Our target was a molybdenum cofactor sulfurase middle domain-containing protein from Alcaligenaceae, or possibly one domain of it.

Target sequence: MTQTAYPIDGCGALEDEDADKYQAQWLLVTPEFEPIDLDEHPALDQVSLKLHLGYLVITAPGMLRLDIVPDVLEDDESVWRTAHRDGIPFSVVDEGDLAAAWFSNYLGTPVRLAKRMPEGSKPAE

The starting minibinder, 93 residues long: NDDYIAIISFIITLKKFLTIIYNKVKEKENNPNSSVRITRRDIRQLKYQIDILEEYLEELEDDDDDDDDDEDEIIRQLKILLKLAKKLLKKIQ

Folding the sequences together gives this model.
Amino acid sequence: MTQTAYPIDGCGALEDEDADKYQAQWLLVTPEFEPIDLDEHPALDQVSLKLHLGYLVITAPGMLRLDIVPDVLEDDESVWRTAHRDGIPFSVVDEGDLAAAWFSNYLGTPVRLAKRMPEGSKPAE
Amino acid sequence: NDDYIAIISFIITLKKFLTIIYNKVKEKENNPNSSVRITRRDIRQLKYQIDILEEYLEELEDDDDDDDDDEDEIIRQLKILLKLAKKLLKKIQ
């Protein structure tokens, strides 16, 4: 049965039988790990997502695909960061420099892709 | 046309990524105590991008003898990026 989810805030839908697993898993942040203002970036709604061969495949007009591994064990503390939403901290994983370069090029401004930590993870300071 | 825009975007994105990785390698060489890290995610992506580069170059070089100077420049840029990516991976491993 096909499910519909929105894995990356502001981006297009994922339609897949496993889609619900990834609902609201990612967001785009500034280099300081503050969520970007989605109203300033309507181009994100043209970002298309699919699951293929263990990758989350991300595409957009004028871009070649970006593939990330959506199911990664989150035991590497070097990628843990604290993000803030309305002054309230929460923990995220930094998806790395390639994803950051891809979205920064697409949006024309420095951004990073962050993955929300599972509930029960240590809250940020 | 759209294909060229997407490939140029890929070159820009990959060049930016590889420059970041290069700077991290250089920083670690100059200052072993630096907190700079090349993460497992970045290493996995570097390996994956090498595979993608090899696949794209194979597809582009299989095209007929085309006088398109823009396509030749794209192939040249992709070969430079592939060589850099392999060199960086070798230094990291």

The site on the target included a loop carrying Met63 and Leu64, a helix carrying Asp97, Leu98 and Asn105, and acidic loops around Glu74 and Glu95. Two binder helices faced it.

Every structure and every edit's effect came from computational prediction, with nothing measured. In each round, a script edited the current lead, the best binder so far.

## Round 1

We began with p.Ala6Met + p.Arg40Asn. In the binder's first helix, Ala6 rested against target Met63 and Leu64; in its second, Arg40 formed a salt bridge with target Asp75.

The variant was predicted to gain affinity and became the current lead. Met6 also reached target Gly62, while Asn40 only grazed target Asp76. Fuller packing may have outweighed the lost bridge.

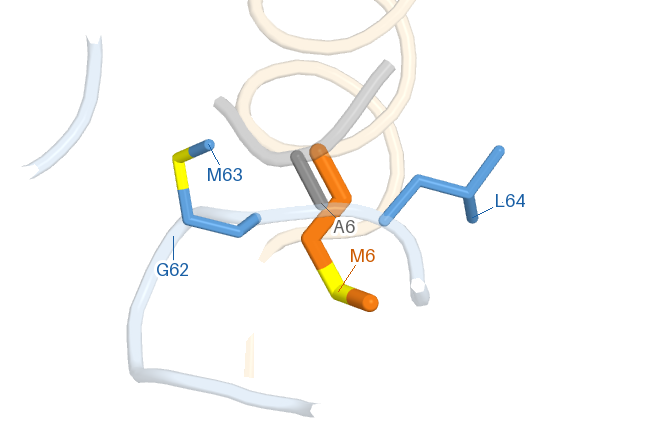
Here is p.Ala6Met, old side chain gray and new orange, with target Gly62, Met63 and Leu64 in blue. Only one of the repeated predictions is pictured each time, with dashes for its possible hydrogen bonds; the text counts only contacts that most of the models share.

## Round 2

Next came p.Arg41Tyr + p.Asp42Ile, in the second helix. Arg41 lay against target Val72 and Val93 and paired with Glu95; Asp42 hydrogen-bonded to target Asp97's backbone.

The computed effect on binding was a large reduction. No reliable bound structure emerged, so contacts could not explain it.

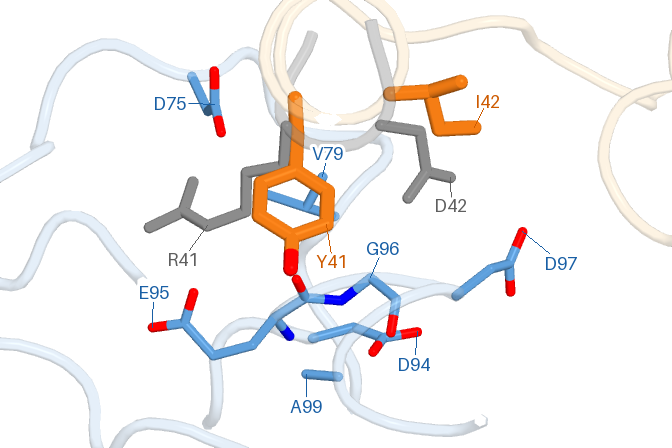
The p.Arg41Tyr + p.Asp42Ile variant is overlaid on the earlier pose, near target Glu95 and Asp97.

## Round 3

With p.Arg41Met + p.Tyr56Met, the same arginine changed alongside a second-helix tyrosine that touched target Leu64.

Bearing these edits, the binder was expected to bind far less strongly. Met56 kept that contact, and Met41 met target Glu74 and Glu95 without a salt bridge. Losing positive charge beside those acids probably hurt.

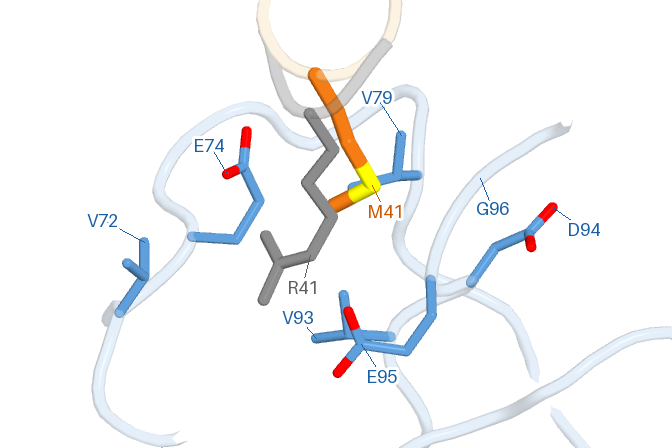
This is p.Arg41Met beside target Val72, Glu74 and Glu95.

## Round 4

Then came p.Ile20Arg + p.Asn40His. Ile20, in the first helix, leaned on target Asp97, and Asn40 brushed target Asp76.

The prediction marked the pair as strongly affinity-reducing. Arg20 touched target Asp97 without forming a salt bridge, and His40 stayed peripheral. Binder Arg41 lost its packing against target Val72 and Val93, a possible cause.

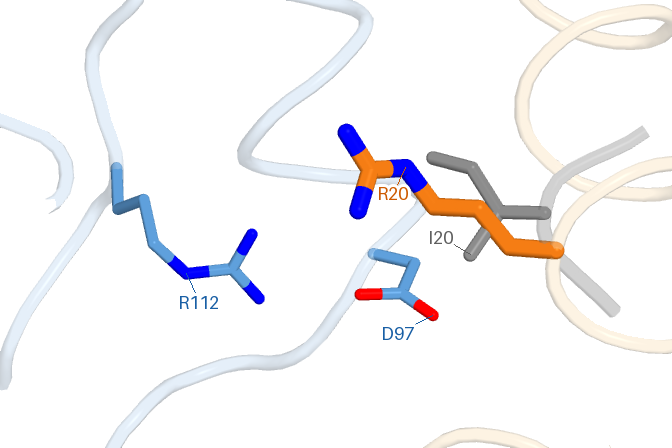
We see p.Ile20Arg with target Asp97 and Arg112.

## Round 5

In p.Phe17Trp + p.Arg44Ile, the first-helix phenylalanine had covered target Asp97 and Leu98, and the second-helix arginine target Val72.

The edits greatly weakened modelled binding. Trp17 kept its partners, but Ile44 only skimmed target Val69, and binder Ser9 and Asp42 each lost a bond to the target's backbone. The helices may have settled less snugly.

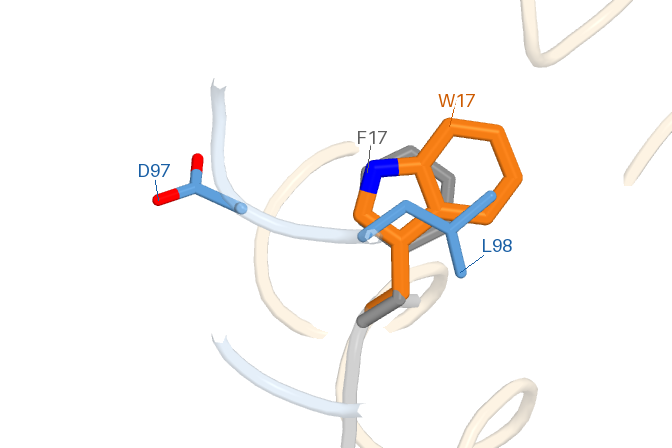
Target Asp97 and Leu98 appear beside p.Phe17Trp.

## Round 6

The pair p.Phe17Pro + p.Asp42Gly replaced that same ring and the aspartate bonded to target Asp97's backbone.

Under these edits, predicted binding was far worse, and the binder could not be placed reliably. Proline and glycine both tend to destabilize helices, which may be why.

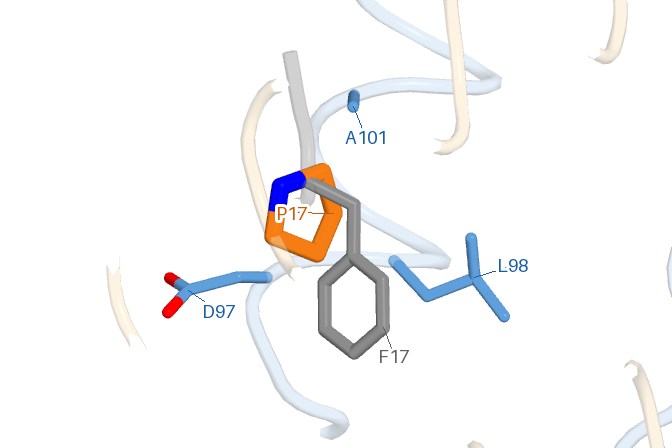
Here p.Phe17Pro appears with target Asp97, Leu98 and Ala101.

## Round 7

We turned to p.Thr13His + p.Arg37Leu. First-helix Thr13 sat against target Ala101 and Trp102 and hydrogen-bonded to Asn105. Arg37, in a binder loop, paired with target Asp76 and touched Ser78.

This variant was predicted to lose much of its affinity, and its placement was uncertain. Histidine might have crowded the target helix, but no contacts could confirm that.

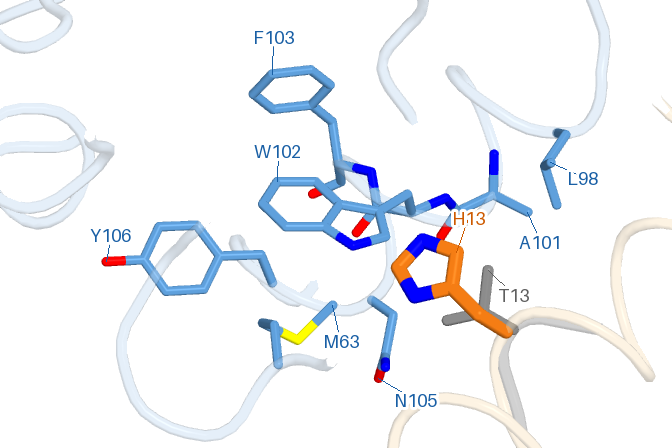
Overlaid on the earlier pose, p.Thr13His is shown with target Ala101, Trp102 and Asn105.

## Round 8

Both edits in p.Ser9Ile + p.Lys24Arg fell in the first helix. Ser9 hydrogen-bonded to the backbone of target Gly62 and Leu64; Lys24 paired with target Asp97.

The effect on modelled binding was a steep reduction. Arg24 kept the salt bridge, while Ile9 merely pressed against target Met63. Its side chain's inability to hydrogen-bond plausibly contributed.

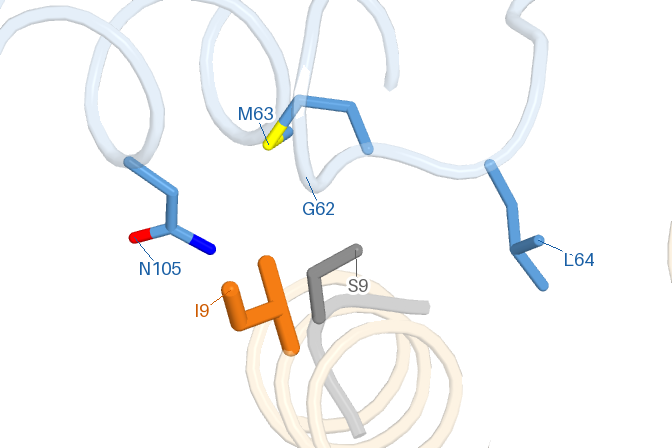
This is p.Ser9Ile among target Gly62, Met63, Leu64 and Asn105.

## Round 9

Next, p.Lys24Arg + p.Arg44Tyr changed the binder's partners for target Asp97 and Val72, respectively.

So edited, the binder was expected to hold on much more weakly. Both contacts survived, but Arg24 lay near target Arg112, and binder Arg41 near target Lys115. Repulsion between like charges was one possible reason.

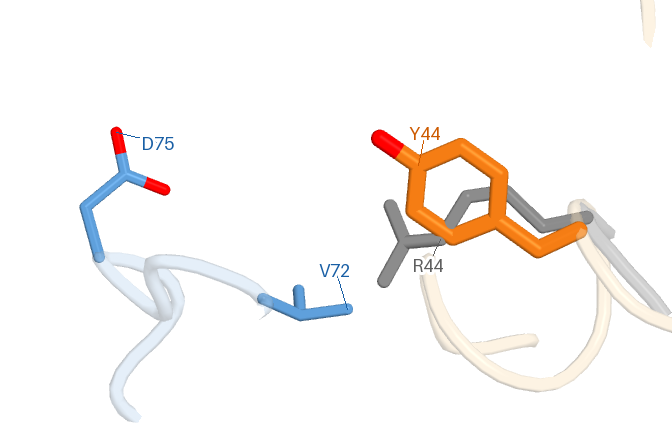
We see p.Arg44Tyr with target Val72 and Asp75.

## Round 10

The edits p.Ser9Asn + p.Arg37Asn replaced the serine bonded to the target loop's backbone and the arginine paired with target Asp76.

They were computed to be affinity-enhancing and entered the current lead. Asn9 hydrogen-bonded to both target Gly62's backbone and Asn105, and Asn37 to target Ser78. An amide linking the target's loop and helix may have helped, though neither edit was tested alone.

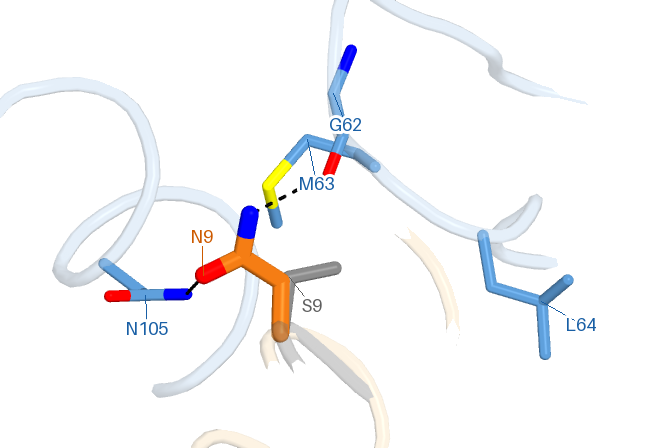
Here p.Ser9Asn appears with target Gly62, Met63 and Asn105.

## Round 11

Then came p.Phe10Tyr + p.Thr39Ser. First-helix Phe10 lay on target Leu64, and Thr39, in the binder's loop, on target Val79.

The pair strengthened predicted binding and was carried forward. Tyr10 kept its partner, Ser39 made only glancing contacts, and binder Asp42 now reached target Gly96. Perhaps the smaller serine allowed a closer approach.

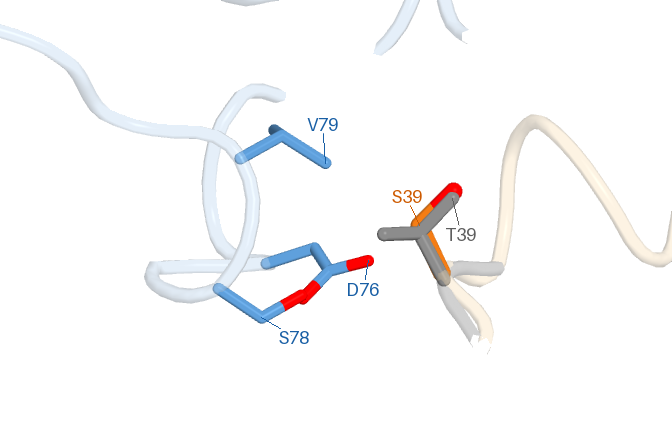
Target Asp76, Ser78 and Val79 are drawn around p.Thr39Ser.

## Round 12

We moved to p.Ile21Leu + p.Tyr48Lys. First-helix Ile21 had no consistent target contact; second-helix Tyr48 touched target Tyr55 and hydrogen-bonded to Asp67.

Under these edits, computed binding was essentially unaffected, so the current lead stood. Lys48 kept both partners, with a salt bridge to target Asp67 that may have compensated for the hydrogen bond.

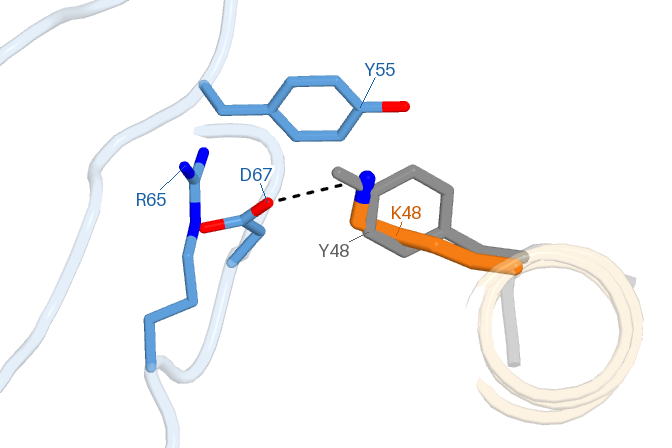
This is p.Tyr48Lys beside target Tyr55, Arg65 and Asp67.

## Round 13

Before p.Tyr10Leu + p.Arg41Tyr, Tyr10 touched target Leu64, and Arg41 formed salt bridges with target Glu74 and Glu95.

The variant was predicted to lose affinity sharply. Leu10 kept its contact, and Tyr41 lay along target Val93, Asp94 and Glu95. Packing apparently could not replace the charge pairing.

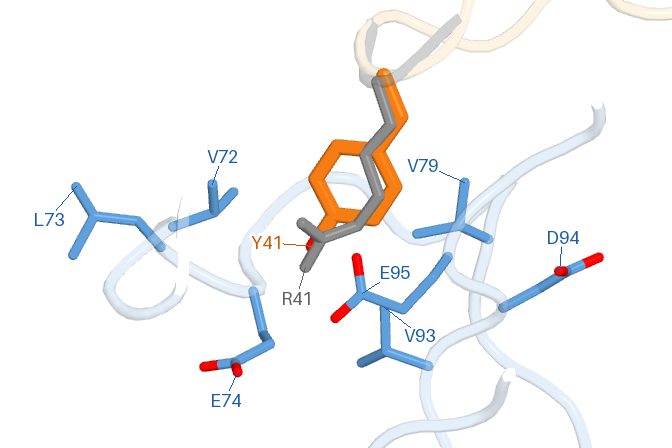
We see p.Arg41Tyr with target Glu74, Val93, Asp94 and Glu95.

## Round 14

Early in the first helix came p.Ile5Thr + p.Met6Lys. Ile5 grazed target Gly62, while Met6 spanned target Gly62, Met63 and Leu64.

The modelled effect on binding was about neutral, and neither edit was kept. Contacts were unchanged, suggesting that lysine's long hydrocarbon stem could stand in for methionine.

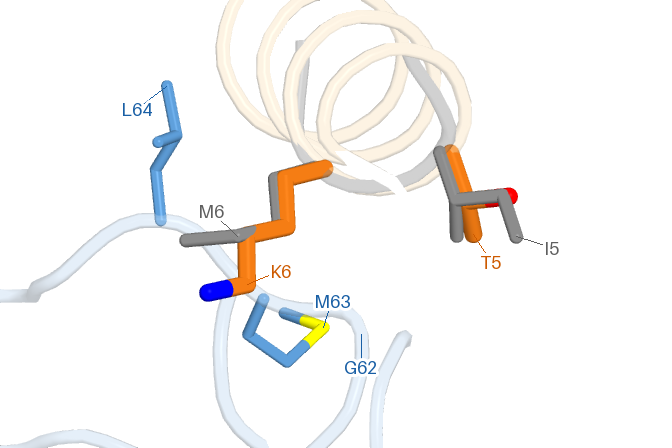
Here are p.Ile5Thr + p.Met6Lys with target Gly62, Met63 and Leu64.

## Round 15

The pair p.Ile12Leu + p.Arg41Glu changed a first-helix residue brushing target Asn105 and the arginine bridging target Glu74 and Glu95.

Bearing these edits, the binder was predicted to bind far less tightly. Leu12 remained marginal, while Glu41 scarcely reached target Ile68 and Glu95, probably repelled by the acidic surface.

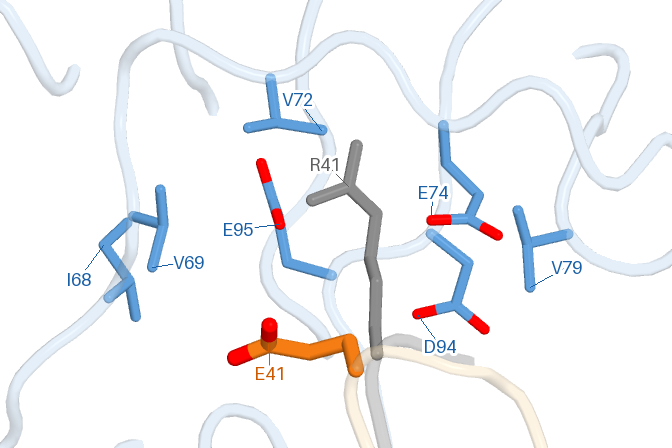
Target Ile68, Glu74 and Glu95 appear with p.Arg41Glu.

## Round 16

With p.Arg41Val + p.Asp42Leu, hydrophobic side chains replaced that arginine and the aspartate nestled against target Gly96 and Asp97.

The calculation classed this as severely affinity-reducing and gave no dependable complex. Removing the salt bridges and backbone bond was a plausible but unconfirmed explanation.

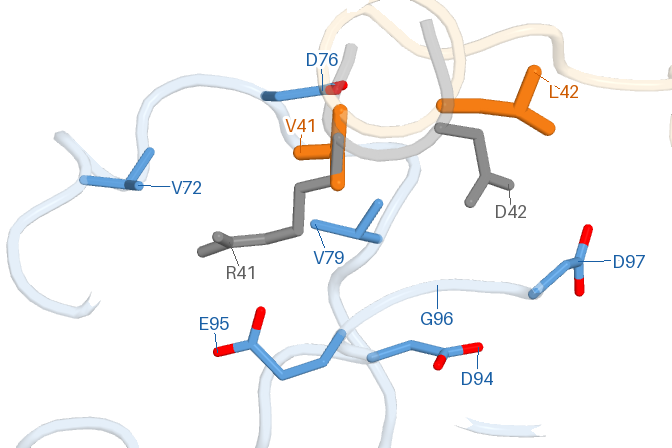
The p.Arg41Val + p.Asp42Leu variant is superimposed on the earlier pose, near target Glu95, Gly96 and Asp97.

## The design and its lessons

The overall best came from round 11 and carried p.Ala6Met + p.Ser9Asn + p.Phe10Tyr + p.Arg37Asn + p.Thr39Ser + p.Arg40Asn. It was predicted to bind far better than the start, with a confidently modelled interface.

Final sequence: NDDYIMIINYIITLKKFLTIIYNKVKEKENNPNSSVNISNRDIRQLKYQIDILEEYLEELEDDDDDDDDDEDEIIRQLKILLKLAKKLLKKIQ

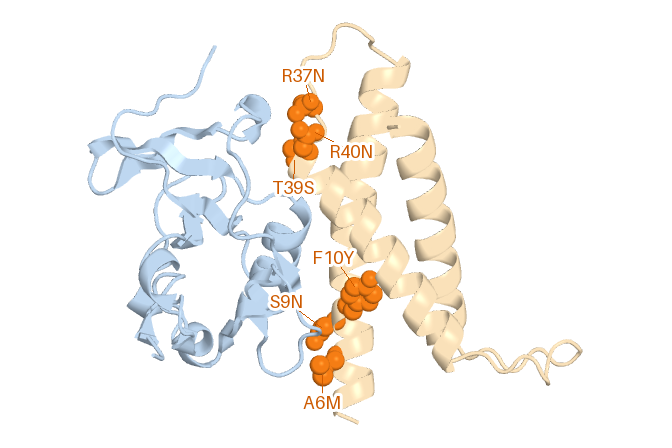
The whole complex has the target in pale blue, the binder in pale orange and the changed side chains as orange spheres.

So what did this target want? Because edits came in pairs, single positions could only be read by inference. Most consistently, the predictions favored binder Arg41, its charge meeting target Glu74 and Glu95 and its stem lying against the nearby valines. They also favored Asp42, bonded to target Asp97's backbone despite their like charges; no variant lacking it could be placed reliably.

Along the target's Met63 loop, they favored a long side chain at binder position 6, a compact hydrogen-bonding one at 9, and an aromatic ring at 10. Small, neutral polar residues suited binder positions 37, 39 and 40, while 48 tolerated tyrosine or lysine. Binder Thr13, Phe17, Ile20 and Lys24 lined the target helix and, like Arg44, seemed best retained. Above all, the predictions argued against neutral or acidic residues at 41, hydrophobic ones at 9 or 42, and helix breakers within the binding helices.